# Designing a minibinder against a MazG-like domain

The chemical problem at this site is one of mixed character: along a mostly helical surface, greasy side chains and small residues lie among acids, a lysine and a loop bearing a tyrosine. A binder has to find suitable neighbours for these very different groups.

The target is an NTP pyrophosphohydrolase MazG-like domain-containing protein from Bacillota, possibly just one domain of it: MKGRIKVNLQHIQELVESFTKSKGMNSDVNVRVIDLASEVGELSKEVLKGTNYGNKDFKKTEQWDSEIGDVLFSLICLANESNTSLEDCLKQVLNKYKERFASSGNMGSGK

The starting design is a 77-residue minibinder: QRELTAAELREKAEEAKRLAERAGAQKAANFLEEVIEDVDEFEREGSADGRRKIRAEIIAFGPEIEFLIAMLRRLLQ

The two are predicted to dock like this:
Amino acid sequence: MKGRIKVNLQHIQELVESFTKSKGMNSDVNVRVIDLASEVGELSKEVLKGTNYGNKDFKKTEQWDSEIGDVLFSLICLANESNTSLEDCLKQVLNKYKERFASSGNMGSGK
Amino acid sequence: QRELTAAELREKAEEAKRLAERAGAQKAANFLEEVIEDVDEFEREGSADGRRKIRAEIIAFGPEIEFLIAMLRRLLQ
């Protein structure tokens, strides 16, 4: 930990919300889901480039960090438009996987 | 179903792009334009390597583009 300022997921959600409001980037949940899907497509394209379209083991491209950031930003925007706490969602999912691993030793999906 | 052809991938990406623009989903429209440009570039190569790259994109993006079309059509109803 840096020891100066501790940033948590709730604080990051608030920062992104302030940013999108100040820039007029509001949109509805349906558009946000479509945007998120397209950002995953962009990230998938970086996997294709990083493997030379299947010819080699993956190596990060120059755009990798930017595309990861775009996916994260889109997800945060979707969460903000739907009044969803990402921290709470993640805590619930981690607890769900922890219980499944303890009882069966696998990481099955959360049906 | 079976793998799309390069022409079919390009055609679906064009349709999805037009729908995305109408819906105000500009990030999706930009992604779809990149796919269209890739197909054009790799076909222009006229090589086995270009055909391999197109096939990789057909596999990676064909289902996603069909999903985007379905979602965009529903949004625009």
């Amino acid at each position: 930990m840096k020891g100066r300022i501790k940033v948590n997921l709730q604080h990051i959600q608030e920062l992104v919300e302030s940013f999108t409001k100040s820039k007029g980037m509001n949109s509805d949940v349906n558009v946000r889901v479509i945007d998120l899907a397209s950002e995953v497509g962009e990230l998938s394209k970086e996997v294709l480039k990083g493997t030379n379209y299947g010819n080699k083991d993956f190596k990060k491209t120059e755009q990798w960090d930017s595309e990861i950031g775009d996916v994260l930003f889109s997800l945060i925007c979707l969460a903000n438009e739907s009044n969803t706490s990402l921290e709470d969602c993640l805590k619930q999912v981690l607890n769900k996987y922890k219980e499944r691993f303890a009882s069966s030793g696998n990481m099955g999906s959360g049906k | 179903q079976r793998e799309l052809t390069a022409a079919e991938l390009r055609e679906k990406a064009e349709e999805a792009k037009r729908l995305a623009e109408r819906a105000g989903a500009q990030k999706a429209a930009n992604f779809l334009e990149e796919v269209i440009e890739d197909v054009d570039e790799f076909e222009r190569e006229g090589s086995a390597d270009g055909r391999r790259k197109i096939r990789a994109e057909i596999i990676a993006f064909g289902p996603e583009i069909e999903f985007l079309i379905a979602m965009l059509r529903r949004l625009l109803q």

All structures and binding effects here are computed, not measured. Every substitution is in the binder, and each mutant is made from and compared with the reference, the best design so far.

## Leucine 72 to aspartate

Leu72, in the binder's third helix, packs against target Ile34. Is leucine 72 to aspartate good or bad for predicted binding?

Very bad. Asp72 finds no lasting contact with the target. The likely cost is the loss of a hydrophobic partner for the isoleucine, which has nothing to offer a carboxylate.

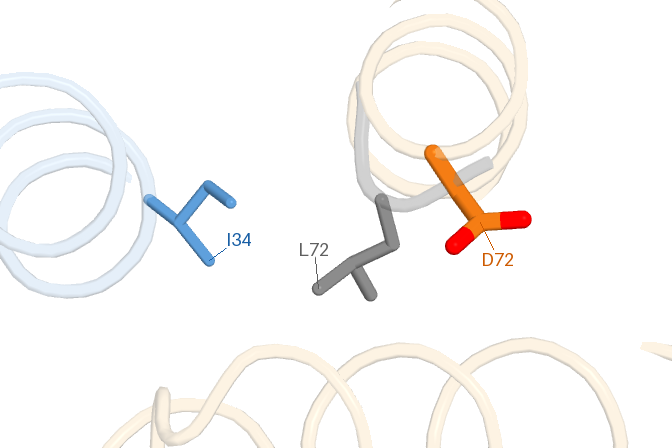
Leucine 72 to aspartate beside target Ile34, with the old side chain gray, the new one orange and target residues blue. Throughout, dashed lines are the polar contacts of just the one model drawn; the discussion ignores those that don't recur across predictions.

## Alanine 56 to lysine and glutamate 57 to arginine

Both third-helix residues rest against target Tyr53. If the binder carried alanine 56 to lysine and glutamate 57 to arginine, would predicted binding get stronger?

No, it would weaken greatly. The mutant has no reliable pose from which to read contacts. Long positive side chains may crowd the tyrosine or repel nearby target Lys45, but neither substitution can be blamed alone.

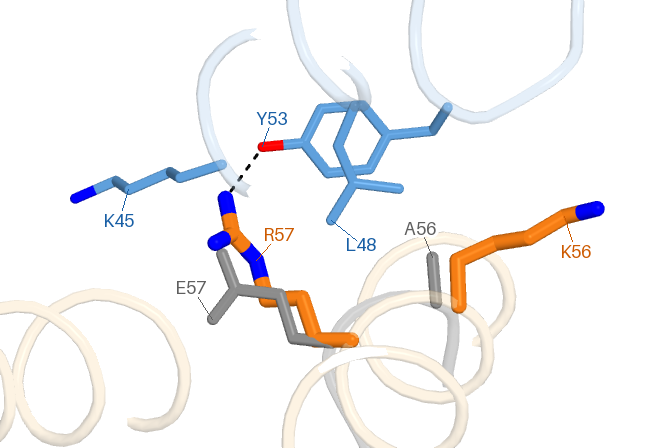
Alanine 56 to lysine and glutamate 57 to arginine, with target Lys45, Leu48 and Tyr53.

## Glutamate 34 to aspartate

Glu34, in the second helix, forms a salt bridge with target Lys45 but also lies near the like charge of target Glu42. Should glutamate 34 to aspartate count as a predicted downgrade?

No, it is essentially a lateral move. The shorter acid loses the bridge and stays near Glu42, which suggests that this bridge contributes little.

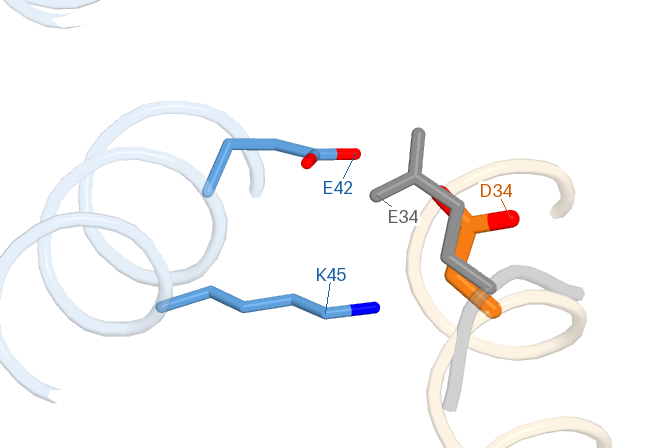
Glutamate 34 to aspartate, with target Glu42 and Lys45.

## Glutamate 64 to arginine

Glu64, in the third helix, grazes target Ala37, Ser38 and Gly41. Is complex formation predicted to be favoured or disfavoured by glutamate 64 to arginine?

Disfavoured. Arg64 packs against target Val40 and Gly41, and binder Leu68 reaches target Ile34, while binder Phe31 leaves target Ser38. The new contacts probably do not repay the cost of fitting a large charged group against this uncharged patch.

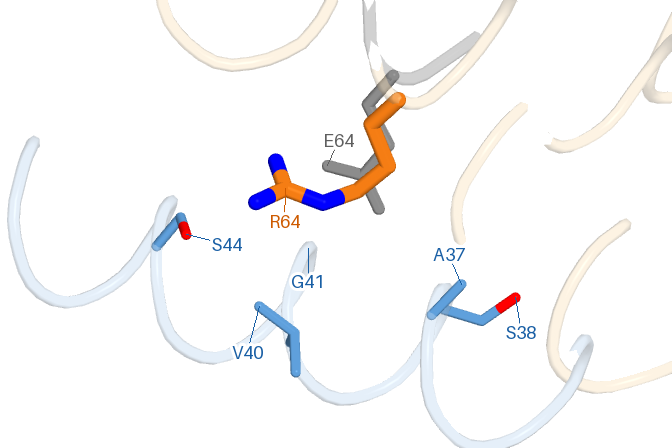
Glutamate 64 to arginine, with target Ala37, Ser38, Val40, Gly41 and Ser44.

## Glycine 24 to tryptophan

Gly24 lies in a binder loop and only brushes target Val31. Good or bad for predicted binding: glycine 24 to tryptophan?

Very bad. No dependable pose emerges, so any explanation is tentative. The loop may need a backbone shape that glycine adopts easily, or may lack room for an indole ring.

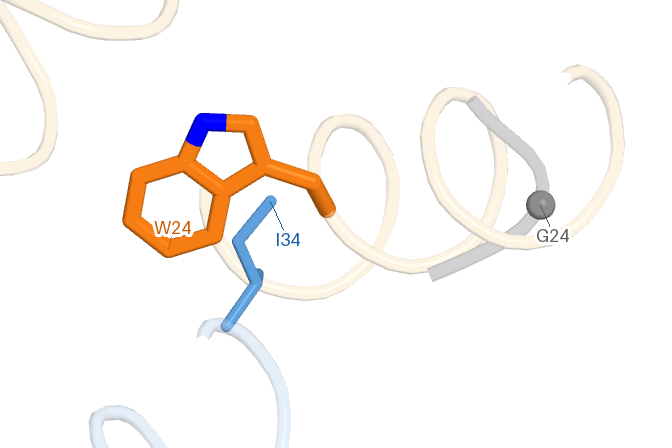
Glycine 24 to tryptophan, laid onto the reference's pose, with target Ile34.

## Phenylalanine 31 to tryptophan

Phe31, in the second helix, lies against target Ser38, Gly41 and Glu42. Would the binder be expected to hold more tightly with phenylalanine 31 to tryptophan?

No, predicted binding stays about the same. Trp31 covers the same residues, and the glycine's lack of a side chain probably leaves room for either ring. Among the shifts elsewhere, binder Glu64 gains a hydrogen bond to the backbone of target Gly41, while binder Phe61 loses contact with that glycine.

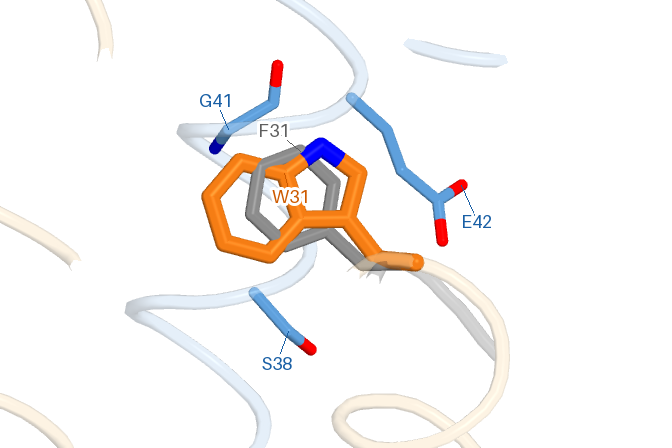
Phenylalanine 31 to tryptophan, with target Ser38, Gly41 and Glu42.

## Alanine 28 to glycine and aspartate 38 to glutamate

In the second helix, Ala28 lightly touches target Ile34, Asp35 and Ser38, and Asp38 forms a salt bridge with target Lys45. Is alanine 28 to glycine, together with aspartate 38 to glutamate, a predicted step down?

Yes, a step down. Glu38 keeps the bridge and packs against the lysine, but Gly28 only skims target Ser38, and binder Phe31 loses that serine. Glycine may loosen the helix, or the longer acid may fit less well; this mutant cannot separate the two.

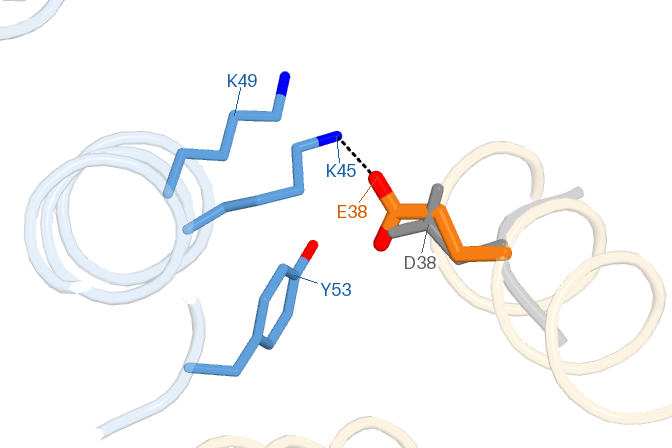
Aspartate 38 to glutamate, with target Lys45, Lys49 and Tyr53.

## Arginine 52 to leucine

Arg52, in the third helix, hydrogen-bonds to the backbone of target Asn52 and Tyr53. Does arginine 52 to leucine favour or disfavour the modelled complex?

It disfavours it. Leu52 makes only glancing contact with target Tyr53 and Asn55. Its side chain cannot donate hydrogen bonds, so the binder probably loses a hold on this loop.

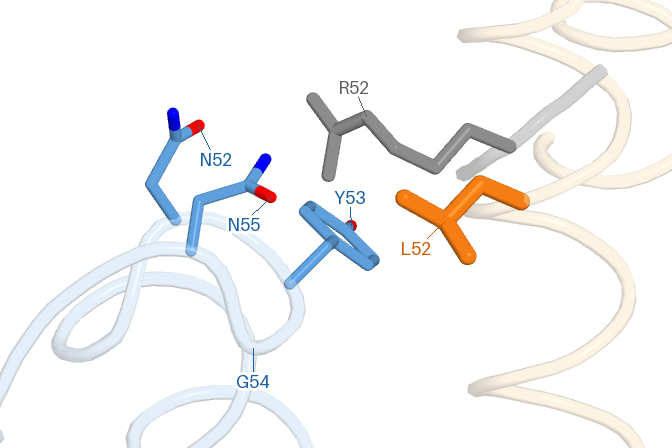
Arginine 52 to leucine, with target Asn52, Tyr53, Gly54 and Asn55.

## Glutamate 33 to glutamine and glutamate 64 to threonine

Glu33, in the second helix, has no persistent target contact, while Glu64 grazes target Ala37, Ser38 and Gly41. Are glutamate 33 to glutamine and glutamate 64 to threonine good or bad for predicted binding?

Good, and this mutant becomes the reference, with both substitutions carried forward. Gln33 stays clear of the target, and Thr64 just touches target Ala37. Binder Phe67 and Leu68 now pack against target Val33 and Ile34 respectively, while binder Phe31 leaves target Ser38 and binder Leu75 leaves target Asn30. Shedding negative charge may help against this acid-rich helix, though neither substitution earns the credit alone.

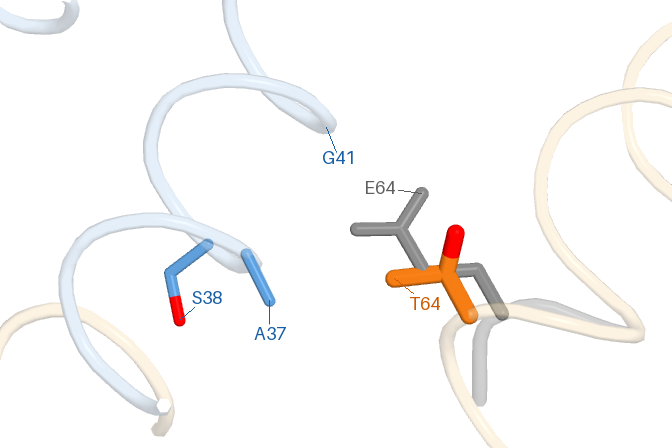
Glutamate 64 to threonine, with target Ala37, Ser38 and Gly41.

## Leucine 72 to phenylalanine

Leu72 still sits against target Ile34. If the binder carried leucine 72 to phenylalanine, would modelled binding strengthen?

No, it would weaken instead. Phe72 keeps the contact, and binder Leu75 adds contacts with target Asn30 and Ile34, so the contacts do not explain the decline. Since aspartate also fares badly, the position may need leucine's shape as well as its hydrophobicity.

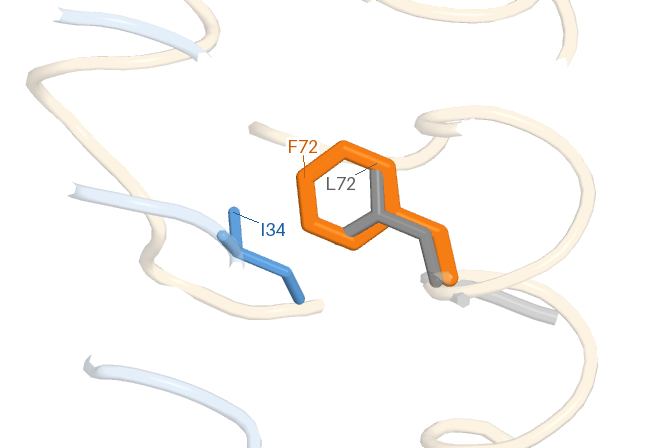
Leucine 72 to phenylalanine, with target Ile34.

## Alanine 25 to valine

Ala25, in the loop beside Gly24, barely reaches target Ile34. Should we expect alanine 25 to valine to be a downgrade?

No, it is a predicted upgrade, and Val25 joins the reference. It lightly touches target Val31, Ile34 and Asp35, and binder Leu75 now packs against target Val31. The branched side chain plausibly fills a little space at this hydrophobic patch.

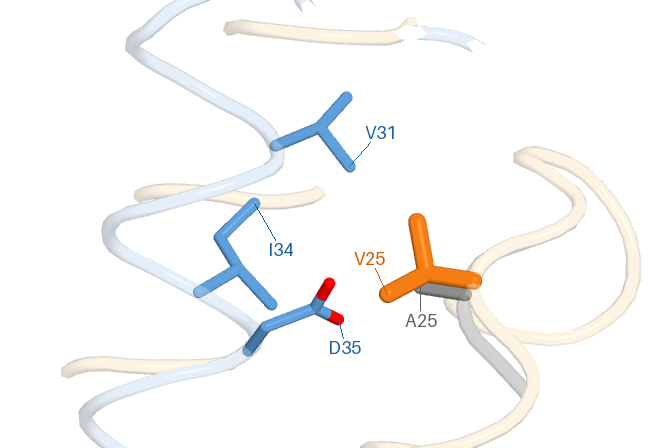
Alanine 25 to valine, with target Val31, Ile34 and Asp35.

## Arginine 52 to glycine and lysine 53 to arginine

Binder Arg52 hydrogen-bonds to the target loop's backbone, and binder Lys53 leans on target Tyr53. Is the complex predicted to form more or less readily with arginine 52 to glycine and lysine 53 to arginine?

Less readily. Arg53 keeps the tyrosine contact, but Gly52 makes no stable contact at all. Lost hydrogen bonds are the likely cause, as with leucine at 52, although the second substitution may contribute.

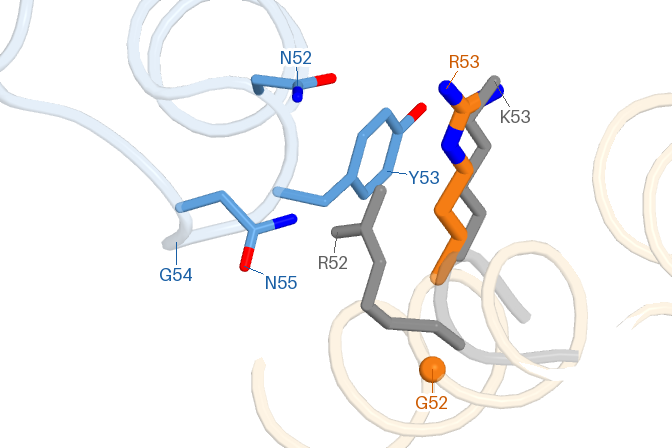
Arginine 52 to glycine and lysine 53 to arginine, with target Asn52, Tyr53, Gly54 and Asn55.

## Threonine 64 to leucine

Thr64 makes only slight contact with target Ala37. Is threonine 64 to leucine good or bad for computed binding?

Good, so the reference now carries Leu64. It brushes target Ala37 and Gly41. With such light contacts the reason is uncertain, but a nonpolar, helix-friendly residue probably suits this patch better than threonine or a charged side chain does.

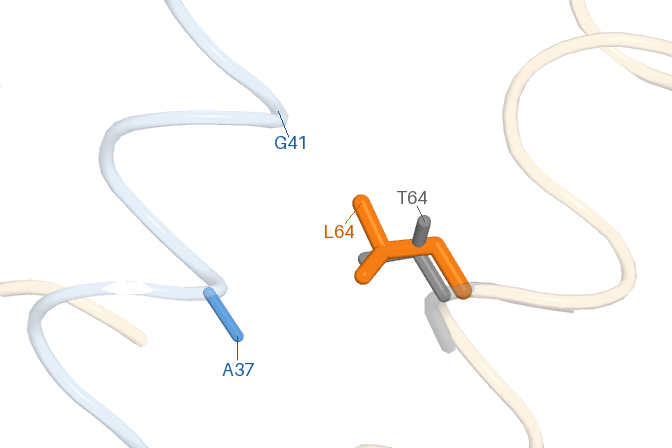
Threonine 64 to leucine, with target Ala37 and Gly41.

## Glutamate 34 to lysine

Binder Glu34 still bridges to target Lys45 while lying close to target Glu42. Would glutamate 34 to lysine make predicted binding stronger?

No, it would stay about the same, and the reference keeps its glutamate. Lys34 packs against Glu42 and forms a salt bridge with it instead. With glutamate, aspartate and lysine faring alike, charge here seems to matter little.

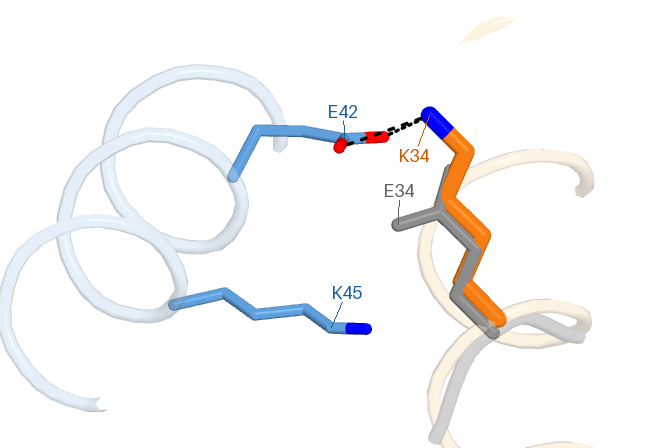
Glutamate 34 to lysine, with target Glu42 and Lys45.

## Lysine 27 to glutamine

Lys27, in the second helix, packs against target Asp35 and Glu39 and forms a salt bridge with the latter. Is lysine 27 to glutamine expected to be a downgrade?

No, the prediction moves sideways, and Lys27 stays. Gln27 packs against Glu39 and hydrogen-bonds to it, so a neutral donor can apparently stand in for the charge.

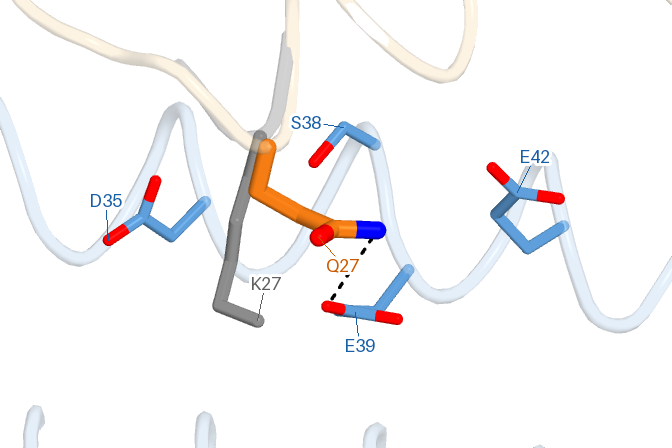
Lysine 27 to glutamine, with target Asp35, Ser38, Glu39 and Glu42.

## Asparagine 30 to tyrosine

Binder Asn30, in the second helix, scarcely touches target Glu42. Is complex formation predicted to be helped or hindered by asparagine 30 to tyrosine?

Neither, and the reference stands. Tyr30 packs against Glu42, but a ring laid on a charged side chain probably buries too little nonpolar surface to matter.

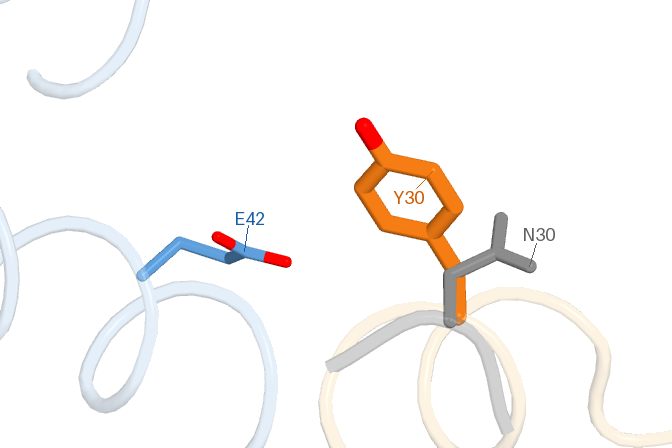
Asparagine 30 to tyrosine, with target Glu42.

## Aspartate 38 to leucine

Binder Asp38 holds its salt bridge with target Lys45. Good or bad for modelled binding: aspartate 38 to leucine?

Very bad. Leu38 loses the bridge and only grazes target Tyr53. Binder Arg52 also loses its backbone hydrogen bonds, and binder Lys53 leaves the tyrosine. New packing, including binder Ile54 against target Tyr53 and binder Glu57 against target Leu48, does not compensate. The aspartate may help position this whole end of the interface.

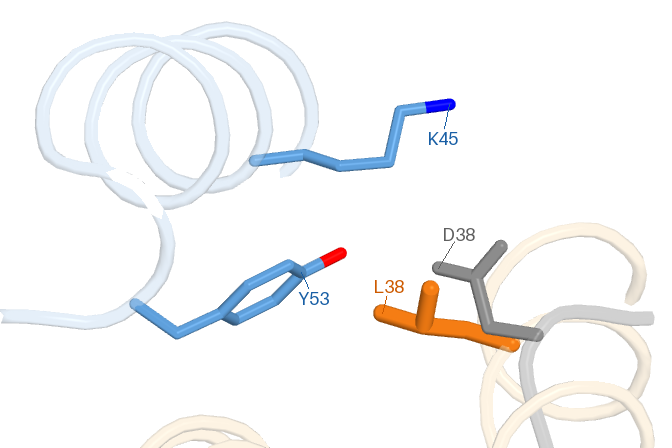
Aspartate 38 to leucine, with target Lys45 and Tyr53.

## Phenylalanine 67 to asparagine

Phe67, in the third helix, packs against target Ala37. If the binder carried phenylalanine 67 to asparagine, would predicted binding tighten?

No, it would weaken. Asn67 keeps no regular contact with the target, probably because the small polar amide cannot cover the nonpolar surface that the ring does.

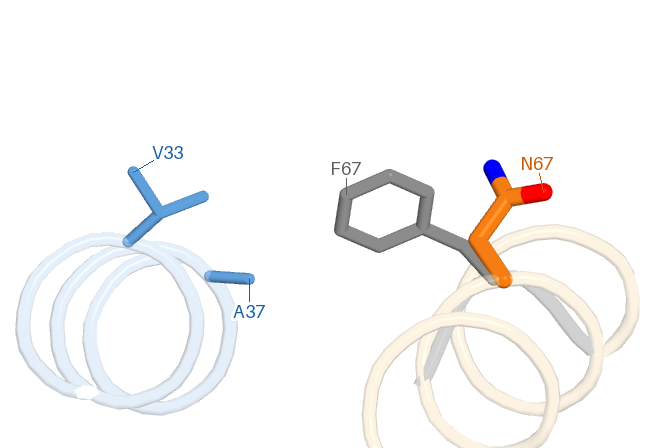
Phenylalanine 67 to asparagine, with target Val33 and Ala37.

## The resulting design

The best design overall combines alanine 25 to valine, glutamate 33 to glutamine and glutamate 64 to leucine, the last by way of threonine. It is predicted to bind far better than the starting design, with a confidently modelled interface.

Its sequence is: QRELTAAELREKAEEAKRLAERAGVQKAANFLQEVIEDVDEFEREGSADGRRKIRAEIIAFGPLIEFLIAMLRRLLQ

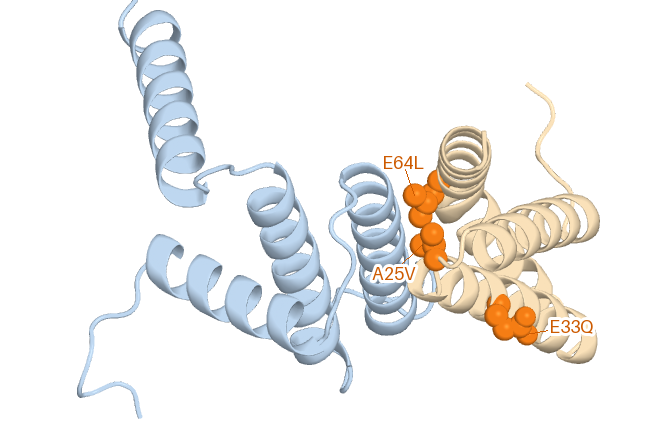
The whole final complex, with the target pale blue, the binder pale orange and the side chains that differ from the start as orange spheres.

## What this target wants from a binder

The predictions favour well-fitted hydrophobic side chains at one end of the site. Binder Val25, Met71 and Leu72 pack against target Ile34, and binder Leu75 meets target Val31. Leucine is preferred at 72 over both an acid and a larger ring.

In the middle, they favour nonpolar cover for the target's small residues: binder Phe67 over target Ala37, leucine at 64, and an aromatic ring at 31 over target Gly41. Binder Phe61, never substituted, spans target Gly41, Ser44, Lys45 and Leu48.

At the other end, they favour specific polar partners: binder Asp38 for target Lys45, and binder Arg52 for the loop backbone. Binder Phe42, Lys53, Ala56 and Glu57 surround target Tyr53. By contrast, binder positions 27, 30 and 34 tolerate the substitutions tried, with no predicted gain.

The predictions argue against tryptophan at binder position 24, arginine at 64, paired long positive side chains at 56 and 57, asparagine at 67, and removing the polar groups at 38 or 52. Extra contacts alone do not make a better-predicted design; each side chain's size and chemistry must suit the surface it faces.